An arginine beside a pocket of phenylalanine, methionine and tyrosine side chains marked the binding site on the target, a bacterial peptidyl-prolyl cis-trans isomerase. The binder was a 121-residue nanobody. All structures and outcomes described here were predicted computationally, and none was checked by experiment.

Target sequence: MITFKTNLGDIKIELDFDKAPITAKNFQQYAQDGFYNGTIFHRVIKGFMAQGGGFEPGMAEKDSREPIKNEASNGLSNKRGTLAMARTQDPHSASAQFFINLVDNDFLNFKDESLHGWGYCVFGEVTEGMEVVDKMALVETGRMGFHDDVPKDEIIIQETLVE

Starting nanobody: EVQLVESGGGLVQPGGSLRLSCAASGFTFRHNNMYWVRQAPGKGLEWVSEINRRGDEKKYPDSVKGRFTISRDNAKNTLYLQMNSLRPEDTAVYYCAKEISQPLYQPTFYRGQGTLVTVSS

Here is the predicted structure of the unmutated complex.
Amino acid sequence: MITFKTNLGDIKIELDFDKAPITAKNFQQYAQDGFYNGTIFHRVIKGFMAQGGGFEPGMAEKDSREPIKNEASNGLSNKRGTLAMARTQDPHSASAQFFINLVDNDFLNFKDESLHGWGYCVFGEVTEGMEVVDKMALVETGRMGFHDDVPKDEIIIQETLVE
Amino acid sequence: EVQLVESGGGLVQPGGSLRLSCAASGFTFRHNNMYWVRQAPGKGLEWVSEINRRGDEKKYPDSVKGRFTISRDNAKNTLYLQMNSLRPEDTAVYYCAKEISQPLYQPTFYRGQGTLVTVSS
Repeated sequence: MITFKTNLGDIKIELDFDKAPITAKNFQQYAQDGFYNGTIFHRVIKGFMAQGGGFEPGMAEKDSREPIKNEASNGLSNKRGTLAMARTQDPHSASAQFFINLVDNDFLNFKDESLHGWGYCVFGEVTEGMEVVDKMALVETGRMGFHDDVPKDEIIIQETLVE
Repeated sequence: EVQLVESGGGLVQPGGSLRLSCAASGFTFRHNNMYWVRQAPGKGLEWVSEINRRGDEKKYPDSVKGRFTISRDNAKNTLYLQMNSLRPEDTAVYYCAKEISQPLYQPTFYRGQGTLVTVSS
């Protein structure tokens, strides 16, 4: 059980160590290390998802550990309230960044082990505070440098509790 | 902040060679696949090369294959492009690029300011 204490309220997350053992352990380790403290939700798209875990205010990227393999073939779906790992086009490039699905995003699900079919690995879900995540989508967004959809009023993880 | 600083461009005759460099900072270079792209005058961006984070897988379009070689030095946070047998159609601004991590339909990239390569007699 992981709790993000944000400036918009608390979000409680349950991890799936059975279906996403590498990914869940990786996320828990970042949380235990305090890596997410002081990071923002830097990309929020109404009707899609809220992404965070990689940047501090001003879009300063944090140094992360080595990328992990993609466990998206685990049978979990990108349904509303689930957490999945952000990555580049390289299927095995995820490290610290994650997103919370605001709606069911079936097009992000694993299809096959091709470049375009790998999808995005679900590894947990919000168990309390989904209304806090929904509030994120109400914050006005804009462009900052190369990043689109950046909340103009910062949404920041102030503290992370690992229980 | 992510910074990519390209250098090594210049004026060169057809058949000549240039080596481009890109100094990277503000991110963990060794964990990122890296790219060279170029933009000829009045044209859109063209993918020129890709190298994986370990440096052991390299990709090129047919237009430059056999003439250009991408490489990286992870200890120095530096990306390179060796360009041989240059042609007038290689004239462009060359950019070093890093992909942004995000779920999306189309990838988005950081790029530097670029370095101009002019291939002319």

Residues were numbered sequentially along each chain, without an antibody numbering scheme. The nanobody's CDR3 loop lay across the pocket, while CDR1 and CDR2 met the target loops bearing Asp63 to Pro67 and Asp90. Each mutant was made from and compared with the baseline, the best design up to that point.

## Mutant 1: position 53

In CDR2, arginine 53, which lay against target Pro67 and formed a salt bridge with Asp90, was changed to tyrosine. Computed binding went up, and this became the baseline. Tyr53 kept the Pro67 contact without the salt bridge, and binder Thr28 gained a hydrogen bond to the target's Ser64 backbone. An aromatic ring probably suited the proline surface better.

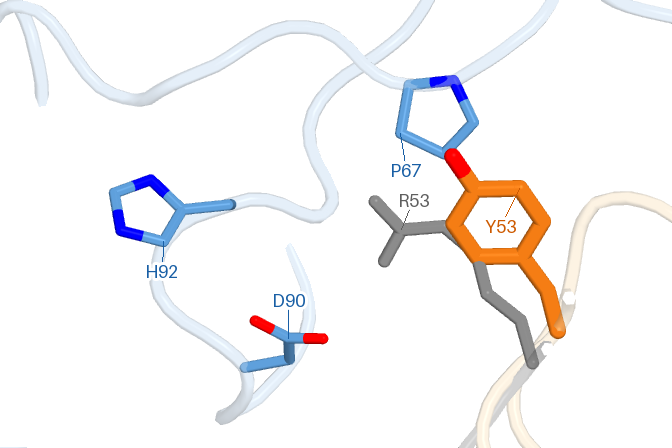
Arginine 53 (gray) to tyrosine (orange), with target Pro67, Asp90 and His92 in blue. These views use one predicted model apiece and draw its polar contacts as dashes; the text counts only contacts that most of the models share.

## Mutant 2: positions 102 and 110

Two CDR3 changes were combined: glutamine 102 to alanine and tyrosine 110 to phenylalanine. Gln102 had hydrogen-bonded to target Arg43 and the Arg87 backbone; Tyr110 had touched target Phe146 and hydrogen-bonded to His147. Computed binding went down sharply, and no reliable complex was predicted. Lost side-chain hydrogen bonds may have contributed, but neither change was isolated.

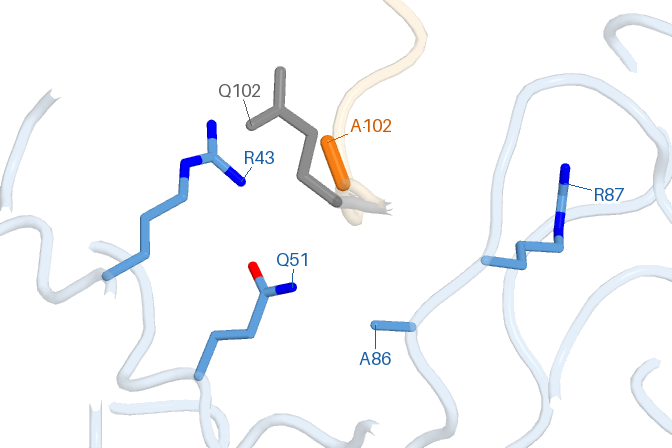
Glutamine 102 to alanine, with target Arg43, Gln51 and Arg87.

## Mutant 3: positions 101 and 104

Serine 101 and leucine 104 in CDR3 were each changed to proline. They had touched target Arg87 and Phe48, respectively, with backbone hydrogen bonds to Gln51 and Tyr120. Computed binding was essentially unchanged, and the baseline stood. Pro101 added contacts with target Thr88 and Gln97, while Pro104 reached Phe107 but lost the Tyr120 bond. Gains and losses may have cancelled.

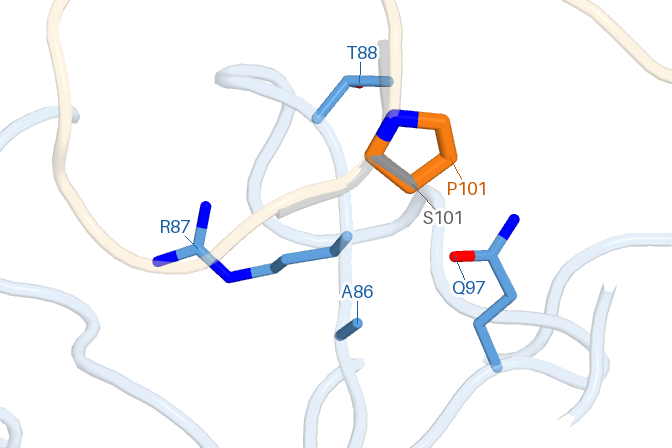
Serine 101 to proline, with target Arg87, Thr88 and Gln97.

## Mutant 4: position 103

Proline 103, seated among target Phe48, Met49, Phe99 and Tyr120, was changed to asparagine. This was computed to be strongly unfavorable. The nanobody could not be placed with confidence, plausibly because a polar amide was a poor occupant for the hydrophobic pocket.

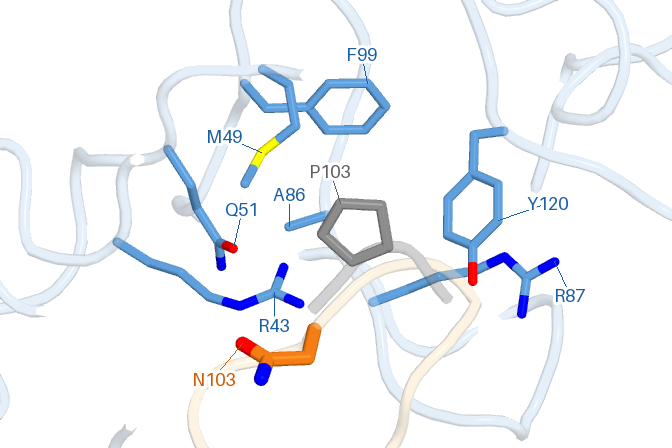
Proline 103 to asparagine, overlaid on the baseline pose, with target Met49, Phe99 and Tyr120.

## Mutant 5: position 104

Leucine 104, with its contact to target Phe48 and backbone bond to Tyr120, was changed to proline alone. Computed binding went down steeply. Pro104 touched target Phe48, Phe107 and Leu108 but lost the hydrogen bond, and binder Pro103 lost contact with Phe48. Proline, rigid and lacking a backbone NH, may have distorted the loop, a cost that Pro101 apparently offset in mutant 3.

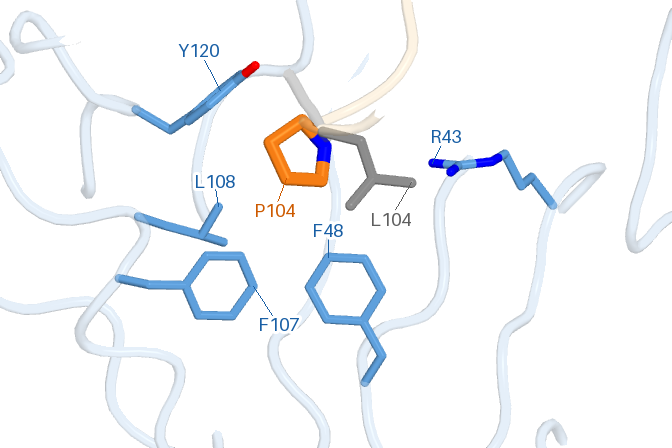
Leucine 104 to proline, with target Phe48, Phe107, Leu108 and Tyr120.

## Mutant 6: position 103

Proline 103, the occupant of the hydrophobic pocket, was changed to methionine. The result was a large fall in computed binding. Met103 reached the same four target residues plus Gln51, so the contacts did not explain the loss. Together with mutant 4, this suggested a need for proline's compact ring and constrained backbone, beyond hydrophobicity.

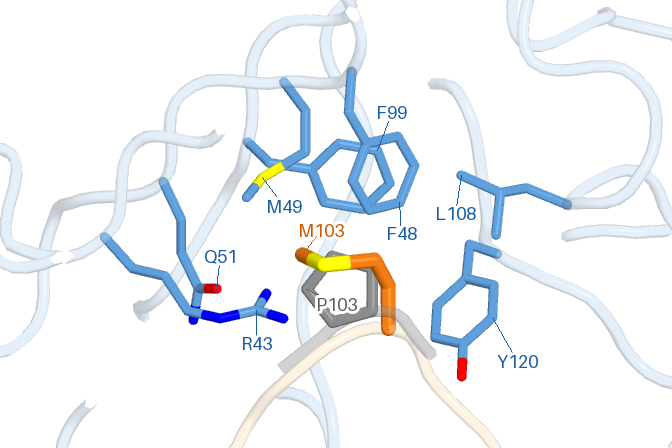
Proline 103 to methionine, with target Phe48, Met49, Gln51, Phe99 and Tyr120.

## Mutant 7: position 100

Isoleucine 100 in CDR3, which rested on target Phe146 and His147, was changed to arginine. The change was computed to be highly unfavorable. Arg100 hydrogen-bonded to the Phe146 backbone but brought its positive charge near target Arg43. Binder Gln102 lost its bond to Arg43, though it gained a backbone bond to Tyr120. Charge repulsion was the likely cause.

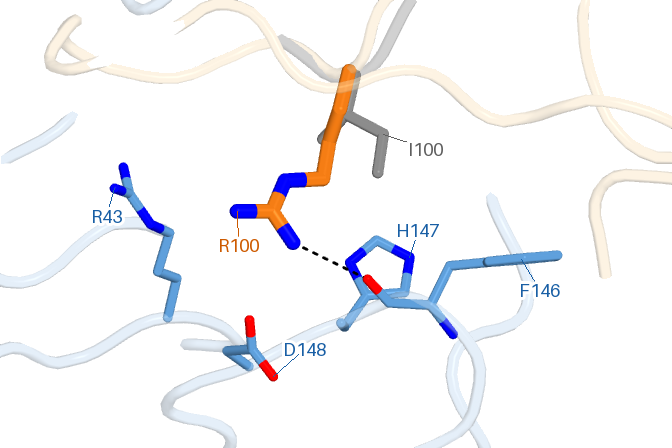
Isoleucine 100 to arginine, with target Arg43, Phe146 and His147.

## Mutant 8: position 53

Tyrosine 53, which lay against target Pro67, was changed to methionine. Computed binding went down. Met53 still touched Pro67, so the difference may have been one of shape, with a flat ring covering proline better than the flexible chains of methionine or arginine.

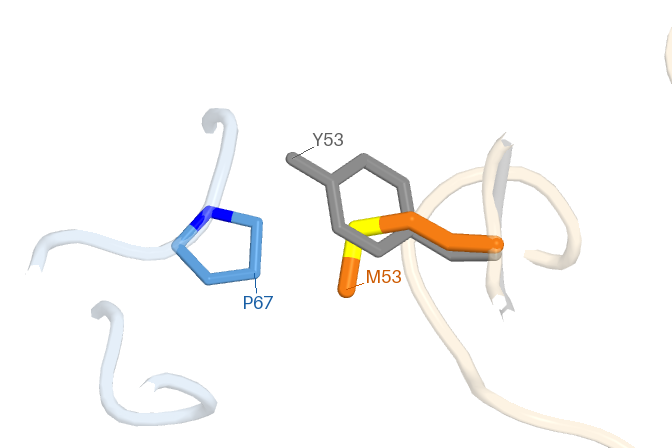
Tyrosine 53 to methionine, with target Pro67.

## Mutant 9: position 107

Proline 107, a CDR3 residue in contact with target Gln89, was changed to tyrosine. Computed binding held about level, and the change was not kept. Tyr107 also touched Gln89, suggesting that there was room for a larger ring but little to gain from it.

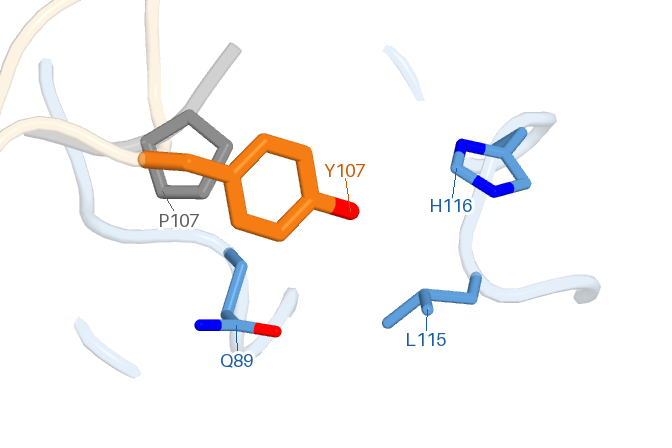
Proline 107 to tyrosine, with target Gln89, Leu115 and His116.

## Mutant 10: position 110

Tyrosine 110, which touched target Phe146 and His147 and hydrogen-bonded to the latter, was changed to valine. This was computed to be roughly neutral, leaving the baseline in place. Val110 retained only the Phe146 contact, so the interaction with His147 appeared dispensable.

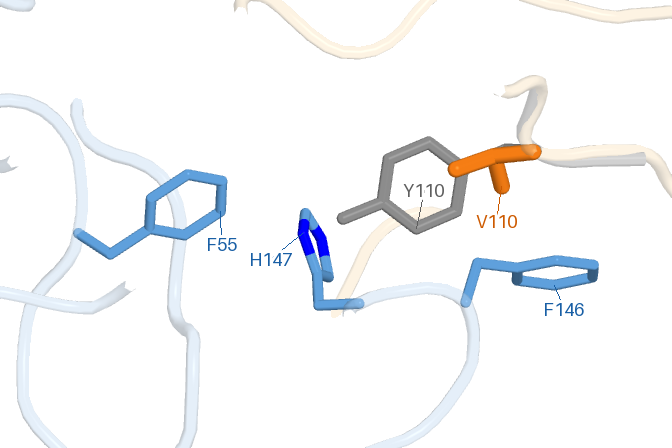
Tyrosine 110 to valine, with target Phe55, Phe146 and His147.

## Mutant 11: positions 102 and 105

Glutamine 102 and tyrosine 105 were both changed to arginine. The former had bonded to target Arg43 and Arg87, and the latter had touched target His116. Computed binding went far down, with no dependable pose. Added positive charge near the target's arginines was a plausible cause, although the two changes could not be separated.

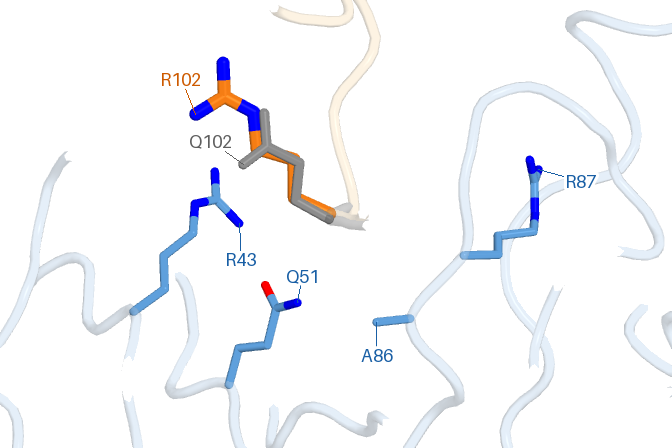
Glutamine 102 to arginine, with target Arg43, Gln51 and Arg87.

## Mutant 12: positions 105 and 110

This mutant paired tyrosine 105 to histidine with tyrosine 110 to alanine. Tyr105 had contacted target His116, and Tyr110 had contacted Phe146 and His147. Computed binding scarcely moved, and neither change was retained. His105 met target Phe48, and Ala110 still reached Phe146. Binder Arg30 gained a salt bridge with target Asp63, while binder Ile100 lost its Phe146 contact. Neither tyrosine seemed essential.

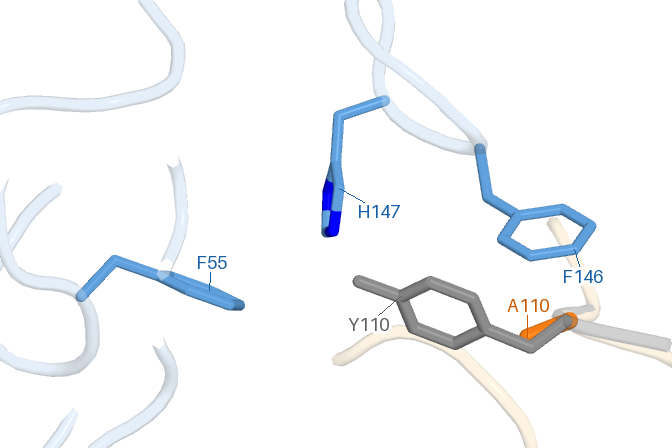
Tyrosine 110 to alanine, with target Phe55, Phe146 and His147.

## Mutant 13: positions 53 and 110

Tyrosine 53, on target Pro67, was changed to lysine, and tyrosine 110, on target Phe146 and His147, to proline. The pair was computed to be very unfavorable, and no trustworthy pose emerged. Losing the ring at 53, constraining the backbone at 110, or both could have been responsible.

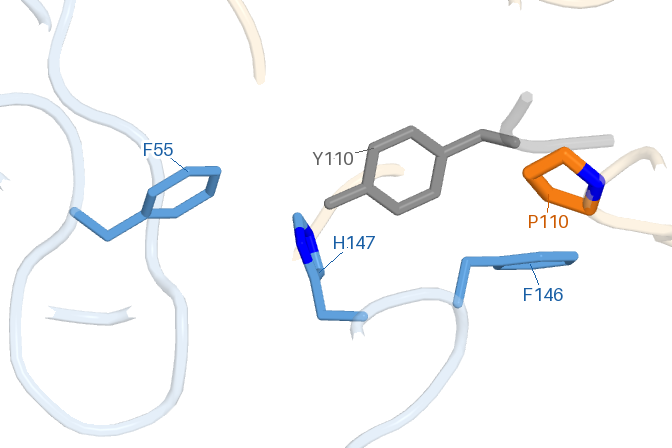
Tyrosine 110 to proline, overlaid on the baseline pose, with target Phe55, Phe146 and His147.

## Mutant 14: position 31

In CDR1, histidine 31 was changed to phenylalanine. The histidine had lain along target Arg65, Glu66 and Pro67 and hydrogen-bonded to the Ser64 and Arg65 backbone. Computed binding went up, making this the new baseline. Phe31 covered the same three residues without either hydrogen bond, suggesting that nonpolar contact was worth more on this loop.

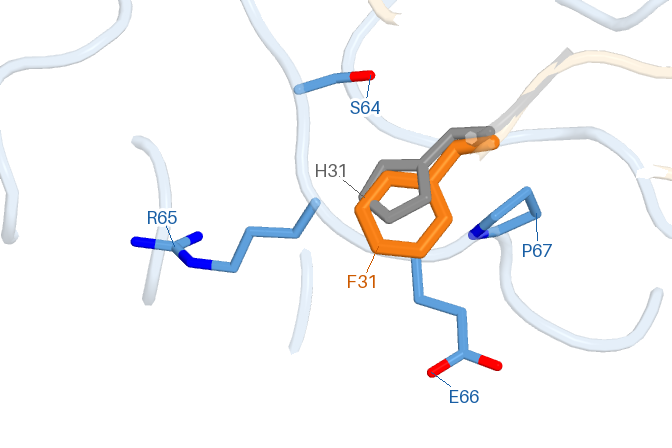
Histidine 31 to phenylalanine, with target Ser64, Arg65, Glu66 and Pro67.

## Mutant 15: positions 101 and 104

Serine 101 was changed to alanine and leucine 104 to glycine. In this baseline, Ser101 touched target Arg87 and bonded through its backbone to Gln51, while Leu104 touched target Phe48 and Phe107. The combination was computed to be favorable, and both changes were carried forward. Ala101 preserved the serine's contacts, and Gly104 exchanged the leucine's for a backbone hydrogen bond to target Tyr120. Glycine's flexibility may have helped the loop settle, but neither change was tested alone.

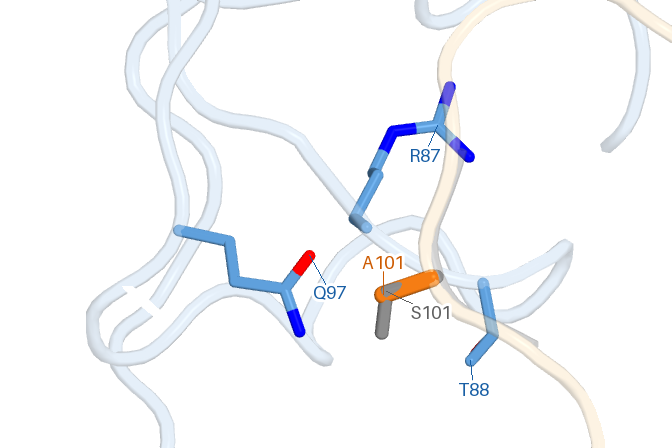
Serine 101 to alanine, with target Arg87, Thr88 and Gln97.

## Mutant 16: positions 27 and 102

Phenylalanine 27 in CDR1, which only grazed target Glu61 and Asp63, was changed to leucine, and glutamine 102, bonded to target Arg43 and Arg87, to tyrosine. Computed binding went down. Leu27 stayed peripheral, while Tyr102 kept the backbone bond to Arg87 but lost the Arg43 interactions, and binder Pro107 lost contact with target Gln89. Position 102 was the likelier cause, though it was not isolated.

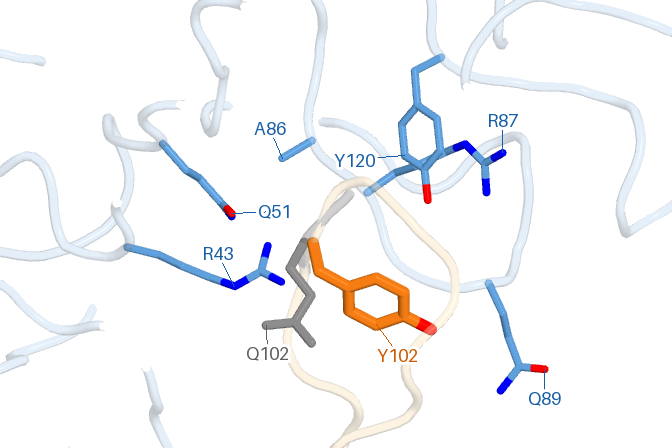
Glutamine 102 to tyrosine, with target Arg43, Arg87 and Gln89.

## Mutant 17: positions 31 and 104

Phenylalanine 31, lying along target Arg65 to Pro67, was changed to histidine, and glycine 104, bonded to target Tyr120, to methionine. Together they were computed to be unfavorable. His31 regained a bond to the target's Ser64 backbone, whereas Met104 lost the Tyr120 bond and made only marginal contacts. Mutant 14 suggested that histidine carried some of the cost; methionine's share was uncertain.

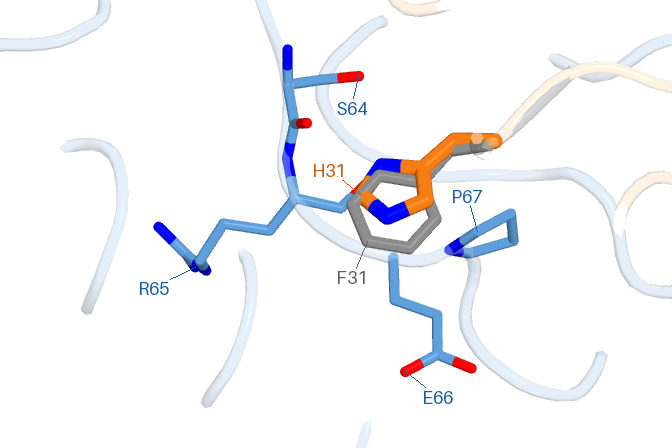
Phenylalanine 31 to histidine, with target Ser64, Arg65, Glu66 and Pro67.

## Mutant 18: position 28

Threonine 28 in CDR1, hydrogen-bonded to target Asp63 and the Ser64 backbone, was changed to asparagine. Computed binding stayed about the same, and threonine was retained. Asn28 kept the Ser64 bond and simply rested against Asp63, so either small polar residue appeared adequate.

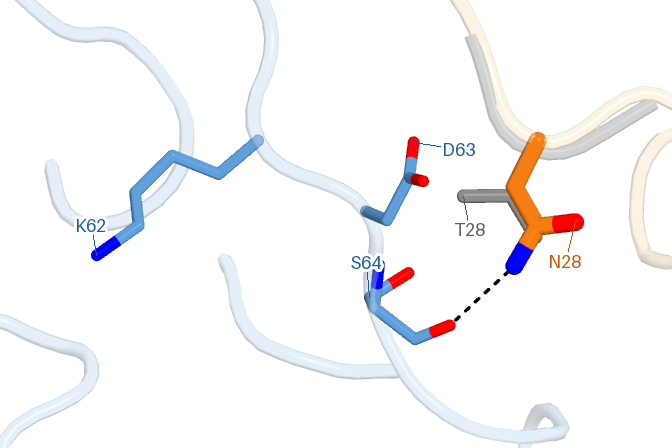
Threonine 28 to asparagine, with target Lys62, Asp63 and Ser64.

## Overall result and target preferences

Mutant 15 was the best design, with computed binding far above that of the start. It carried histidine 31 to phenylalanine, arginine 53 to tyrosine, serine 101 to alanine and leucine 104 to glycine.

Final nanobody: EVQLVESGGGLVQPGGSLRLSCAASGFTFRFNNMYWVRQAPGKGLEWVSEINYRGDEKKYPDSVKGRFTISRDNAKNTLYLQMNSLRPEDTAVYYCAKEIAQPGYQPTFYRGQGTLVTVSS

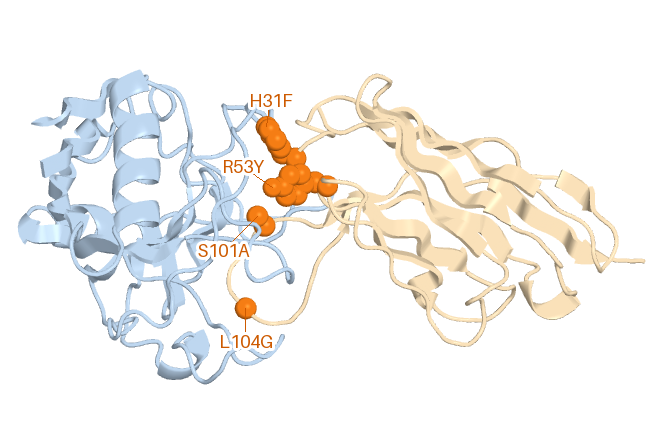
The final complex, with the target in pale blue, the nanobody in pale orange and side chains differing from the start as orange spheres.

The predictions favored a CDR3 that placed Pro103 in the hydrophobic pocket, Gln102 against target Arg43 and the nonpolar Ile100 on target Phe146 and His147, although the evidence for Gln102 came only from double mutants. Small residues at 101 and 104 were favored as a pair, with their backbones bonded to target Gln51 and Tyr120. Around target Pro67, aromatic rings were preferred at binder positions 31 and 53. Binder Asn33, Arg54, Lys98 and Glu99 made polar contacts in the final model but were never varied, while positions 28, 105, 107 and 110 tolerated some substitutions.

The predictions argued against replacing Pro103, bringing positive charge near target Arg43, or placing proline at 104 on its own.